# A nanobody against the bacterial UPF0234 protein IMW88_02080

Target sequence: MPSFDIVSRADLQLIDNAVNITRKEIANRFDFKDVPVELDLRKKEHLLVITTESEMKLNQIIDVLLSRTMRQGVDVKMYDLSKPVEPTGKLIRKTIPIRNGLSQEEAKKLVKYIKELGLKVQASVMDDMVRVSGKKIDDLQTVIQHCKKAPFDFALQFVNMKS

Starting nanobody: DVQLVESGGGSVQAGGSLRLSCAASGKTSNIQRVGWFRQAPGKEREGVAAGYVGIDLTYYADSVKGRFTVSLDNAENTVYLQMNSLKPEDTALYYCAATRFIGRDALKPEAYDYWGQGTQVTVSS

Structure prediction before any mutation:
């Protein structure tokens, strides 16, 4: 039976590219001369840690990061920006988890949305992803197009298409 | 082809509260960031607050942090600025702004493509 999977998992190489470009762009800006900046991408931990001198500088770094991440084709909702800024000596630090799988709540929202489309498909939560199956590949493609347009607050990728 | 219309301005005594609204219409689907700016007579327009569409990220000027809150209602295409503990120094014409492009300082006017006409806030002592 035709199927595909919906996941929320970024290609960390593309995120690494965005982080490297962000480092380079920030280093060349005049308003960052003599400003300490560290972007530490911890790929195994799915974490990005940013250290700088103030929230104003941090906000500028994050804004560049979001722009460069979008240019890599990565949905910026892959970043969890909800953690508060914390002091570290005379500097501040922002810890940014990178989403690695759908939460149970997110997966349930996605299944509900797909069911409400009224297509002859089955959607089920499978650990940290959603599997969608149906007899017609055209119905599966329709689900994908609707999900791409849906106003979710989490990022989606569509993988593992089987005919 | 984005139009922004502010409302909710008015006069209030110091210590009071106001809630500004910004209704967006037109081709809003690609808006990435919205901001609130203010301009007092004889002064340059300054950034007050900014919020990102679809992301839990907001920025505030130091002068309003802890007193003002920006929020976005995507279902209504509306941005709000809740202003608490208002001071006479907050008296200004308040503007809503939006942009399709990020990567520049969120509190700088140059980073925004679309602007409303403004709504007056007057805070008396």

The site is a largely helical face of the target. The binder's three variable loops, CDR1 to CDR3, converge on target D63 and reach a hydrophobic patch formed by L66, M70, V76 and L81.

All structures and binding effects here come from computation, not experiment. Numbering is sequential along each chain rather than by an antibody scheme. Changes are always in the binder, and each candidate is compared with the parent sequence, the best design so far.

## CDR2 and the hydrophobic patch

Is I55->E + L57->V + Y59->R a poorer binder than the parent sequence? Yes, it is predicted to be far poorer, with no reliable pose. In the parent, I55 rests on target V76, L57 on target L81, and Y59 hydrogen-bonds to the backbone of target N59. Adding two charges and shortening the leucine probably disrupts this packing.

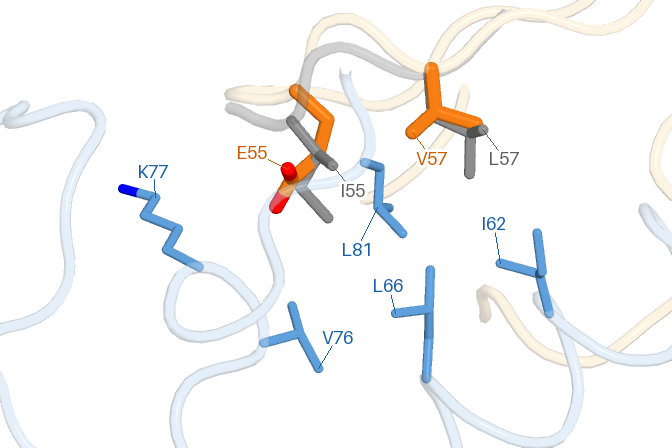
I55->E + L57->V overlaid on the parent's pose near target V76 and L81, with old side chains gray, new ones orange and target residues blue. In every panel, a dashed line is a polar contact in that particular model; the text follows the consensus of the predictions, so the two can differ.

How does G54->S + I55->L + K108->P affect recognition of the target? Predicted recognition suffers badly, and the binder's placement becomes uncertain. G54 only grazes target K77, and K108 in CDR3 has no lasting contact. Leucine keeps position 55 hydrophobic, so its different branching, or altered loop shapes from losing glycine and gaining proline, may be responsible.

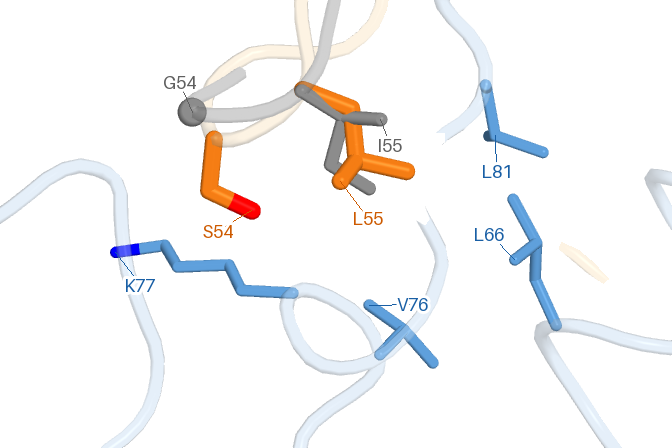
G54->S + I55->L overlaid on the parent's pose near target V76 and K77.

Does Q32->V + G54->E tend to improve or spoil binding? It spoils modelled binding severely, leaving no dependable complex. Valine may be too short to replace Q32, in CDR1, against target M70. Glutamate could in principle pair with target K77, but the loop may need glycine's flexibility at 54.

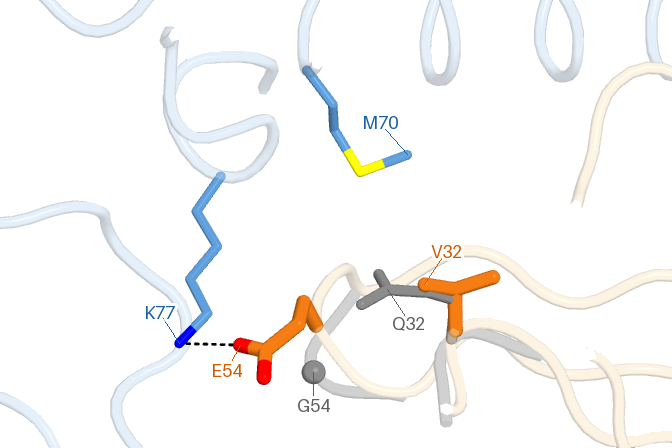
Q32->V + G54->E with target M70 and K77.

## Around target D63

Does Y52->F + G103->P bind less well than the parent sequence? Yes, far less well in the prediction, which finds no convincing pose. Y52 in CDR2 and the backbone of G103 in CDR3 both hydrogen-bond to target D63. Phenylalanine lacks the hydroxyl and proline lacks a backbone NH, so the acid probably loses two donors at once.

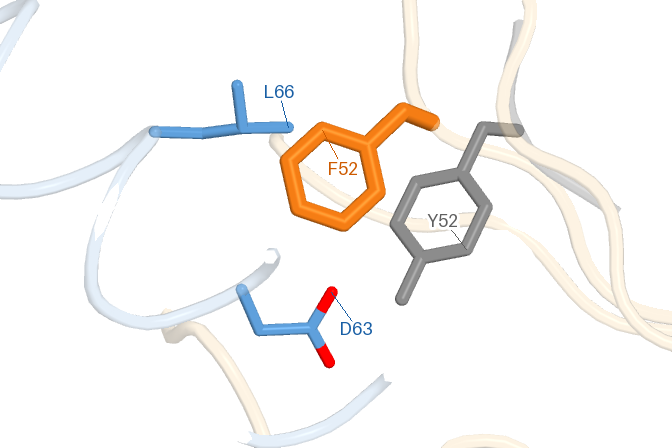
Y52->F beside target D63 and L66.

What does R33->H + D105->H do to recognition? Computed recognition falls sharply, and no clear binding mode remains. R33 in CDR1 forms a salt bridge with target D63, while D105 in CDR3 hydrogen-bonds to target Q60. Histidine is shorter than arginine and mostly uncharged, so it is unlikely to sustain the bridge.

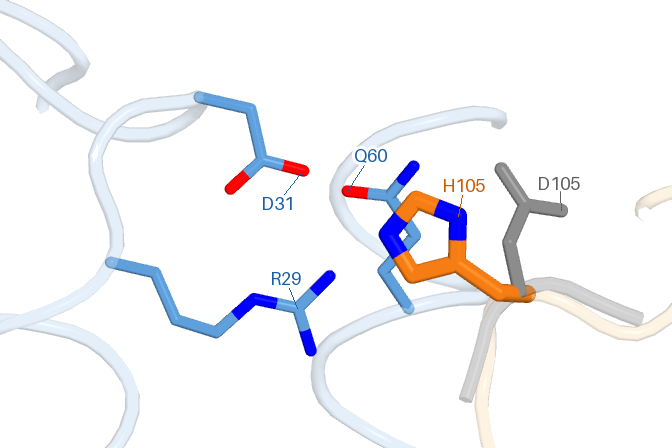
D105->H overlaid on the parent's pose near target R29, D31 and Q60.

Does R33->M alone help or harm binding? It is predicted to do great harm, leaving no trustworthy pose. Methionine is long and flexible but offers target D63 no positive charge. This isolated change suggests that the salt bridge anchors the interface.

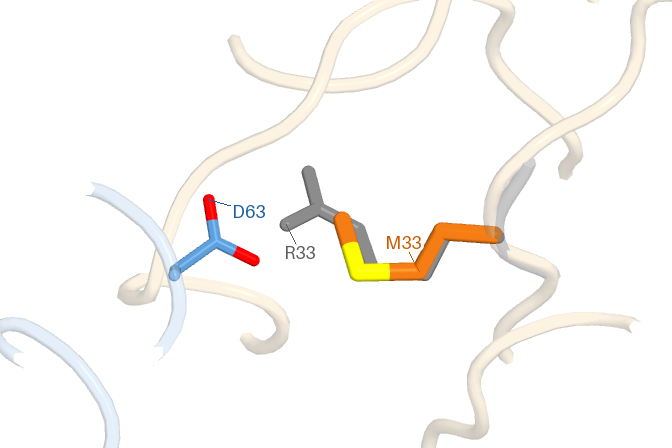
R33->M overlaid on the parent's pose beside target D63.

## The edges of the interface

Is G54->Y + I55->L a weaker binder than the parent sequence? Yes, the model makes it much weaker and cannot place it reliably. A bulky ring replaces the glycine near target K77, and the side chain against target V76 changes shape. Serine, glutamate and tyrosine at 54 all accompany large losses, hinting that glycine suits this loop, though none is tested alone.

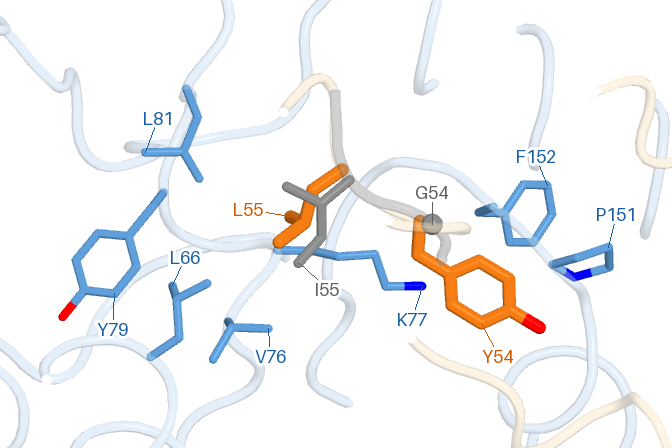
G54->Y + I55->L near target L66, V76, K77 and L81.

How does recognition respond to L107->F? Predicted recognition improves. Neither side chain at this CDR3 position touches the target consistently, so direct contact does not explain the gain. Elsewhere, the G103 backbone gains a hydrogen bond to target R29, while Y59 loses its bond to target N59. The larger ring may subtly reposition CDR3. F107 joins the parent sequence.

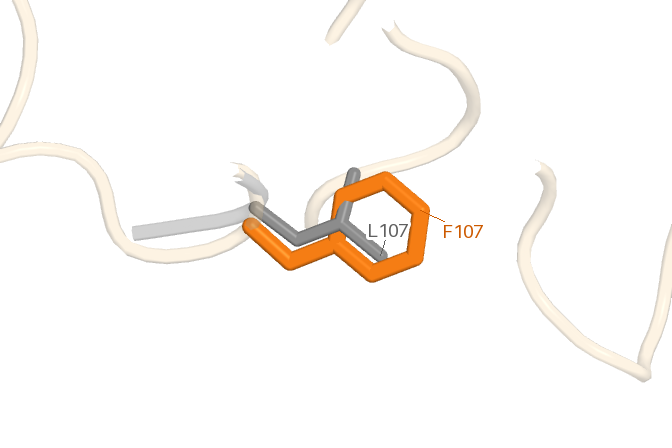
L107->F, with no target residue close enough to be drawn.

## Along the helix bearing target N59 and D63

Is binding improved or spoiled by Y59->A + G103->S + D105->E? It is badly spoiled in the prediction, with no settled pose. Alanine removes the ring lying on target N59, and glutamate lengthens the side chain bonded to target Q60. Serine may disturb the backbone through which G103 bonds to target R29 and D63. Any of these could contribute.

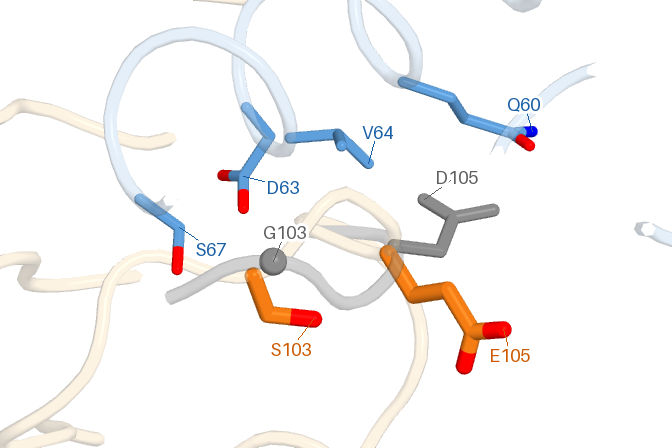
G103->S + D105->E overlaid on the parent's pose near target Q60, D63 and S67.

Is Y59->L + I102->N a poorer binder than the parent sequence? Yes, it is expected to be far poorer, and its position is unresolved. Leucine could still lie against target N59. However, I102 in CDR3 nestles among target L66, S67 and M70, a largely nonpolar spot that probably suits asparagine poorly.

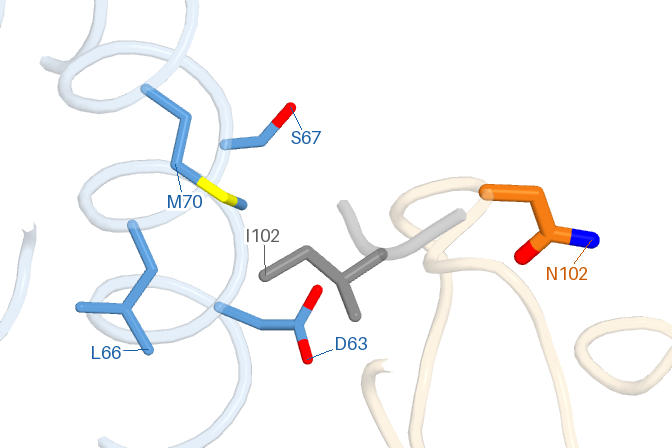
I102->N overlaid on the parent's pose among target L66, S67 and M70.

What is the effect of Y52->N + Y59->L + D105->V on recognition? Modelled recognition suffers greatly, and no credible complex emerges. Asparagine may be too short to reach target D63 as Y52 does, and valine cannot reproduce the side-chain hydrogen bond from D105 to target Q60. Leucine's own effect against target N59 cannot be separated from these.

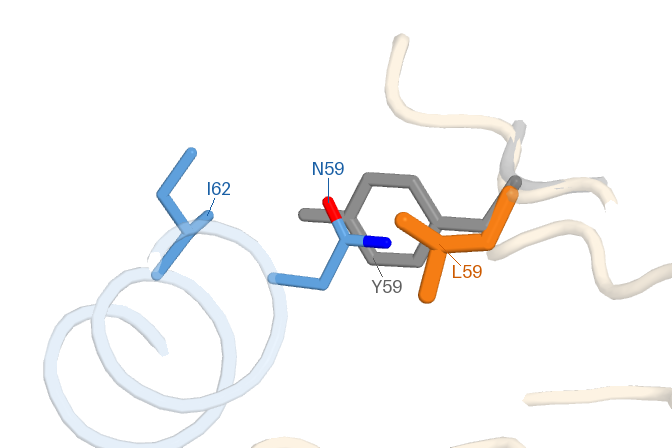
Y59->L overlaid on the parent's pose near target N59 and I62.

Does Y52->H + Y59->L tend to strengthen or weaken binding? It strengthens predicted binding. H52 keeps the hydrogen bond to target D63, though not tyrosine's packing against D63 and L66. L59 touches both target N59 and Q60.

Neighbouring contacts shift too. Binder I55 gains target L66, and binder L57 trades target L81 for N59 and I62, while the binder's I102 loses target M70 and its G103 loses target R29. The smaller side chains may let CDR2 settle closer to the helix. Both changes are kept, and the two earlier losses with L59 likely owe more to its companion changes.

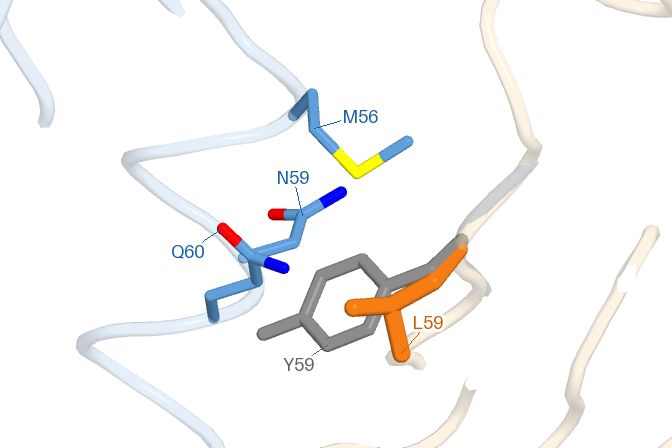
Y59->L near target M56, N59 and Q60, with the old binder overlaid on the new pose.

## CDR3 and the target's R29 and D31

Does F101->K + R104->K + D105->N bind more poorly than the parent sequence? No, it is predicted to bind better. In the current parent, D105 forms a salt bridge with target R29 but sits close to the like-charged target D31. Neutral N105 gives up the bridge and hydrogen-bonds to D31, plausibly turning repulsion into attraction.

K104, like the arginine before it, only brushes the target. K101 replaces a residue with no stable contact and brings a positive charge near target R71, a possible cost. No change can be credited alone, and all three are carried forward.

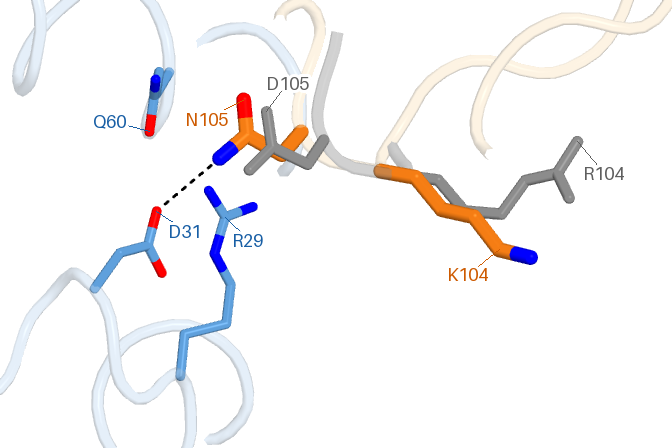
R104->K + D105->N near target R29, D31 and Q60.

## Where CDR2 meets the target

How does L57->K + L59->Y affect recognition? Computed recognition drops steeply, with no reliable placement. L57 now packs against target N59, I62 and D63, where a lysine's charge may be hard to bury despite the nearby acid. Tyrosine at 59 is tolerated in earlier parents but may no longer fit the rearranged contact with target N59 and Q60.

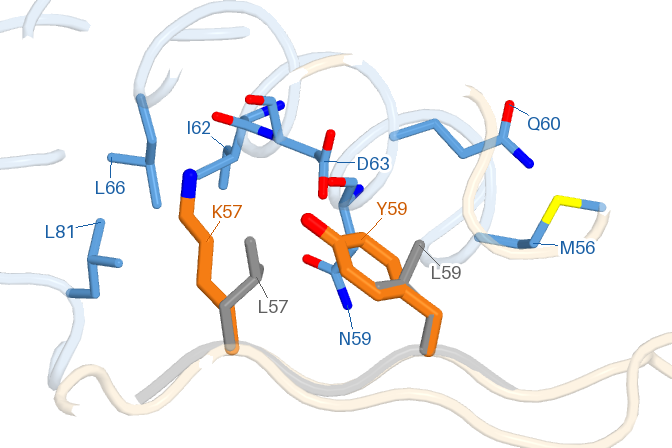
L57->K + L59->Y overlaid on the parent's pose near target N59, Q60, I62 and D63.

Does I55->E + L57->Y improve binding or spoil it? It is predicted to spoil it severely, leaving the pose undetermined. I55 now lies among target L66, V76 and L81, a greasy setting for glutamate. Tyrosine may also be too bulky for the space L57 fills beside target I62.

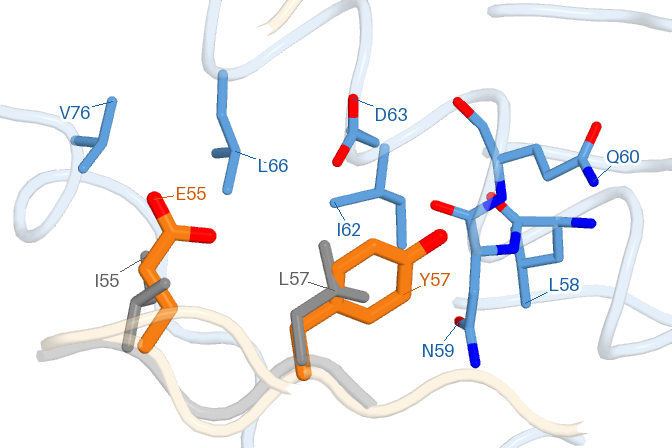
I55->E + L57->Y overlaid on the parent's pose near target I62, L66 and V76.

## The whole interface

The best design carries Y52->H + Y59->L + F101->K + R104->K + D105->N + L107->F. It has a confidently modelled interface and is predicted to bind far better than the starting nanobody.

Final sequence: DVQLVESGGGSVQAGGSLRLSCAASGKTSNIQRVGWFRQAPGKEREGVAAGHVGIDLTLYADSVKGRFTVSLDNAENTVYLQMNSLKPEDTALYYCAATRKIGKNAFKPEAYDYWGQGTQVTVSS

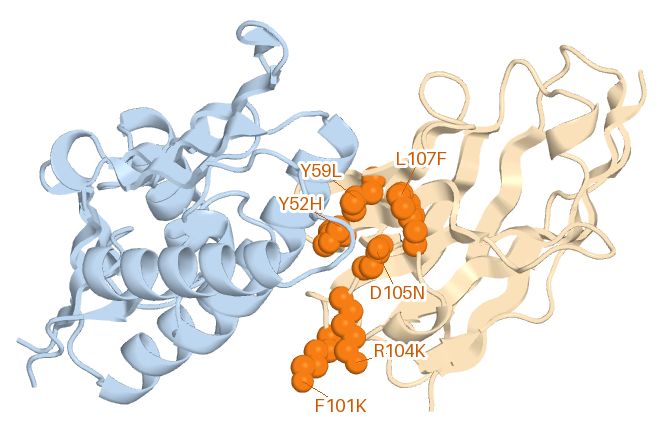
The final complex, with the target pale blue, the binder pale orange and the changed side chains as orange spheres.

The predictions favor surrounding target D63 with a positive charge from binder R33 and hydrogen bonds from H52 and the G103 backbone. They favor aliphatic side chains along the helices: binder I55 on target L66, V76 and L81, binder L57 and L59 around target N59, and binder I102 on target L66 and S67.

Toward the edges, the favored design has a neutral amide at 105 facing target D31 and an aromatic at 107, which ends up against target M56. Binder Q32 on target M70 and the salt bridge from framework K65 to target E55 persist, though neither is tested alone.

The clearest thing to avoid is removing the charge of R33. On the weaker evidence of combined changes, the predictions also disfavor charges at 55 or 57, a polar residue at 102, and replacing the glycines at 54 or 103.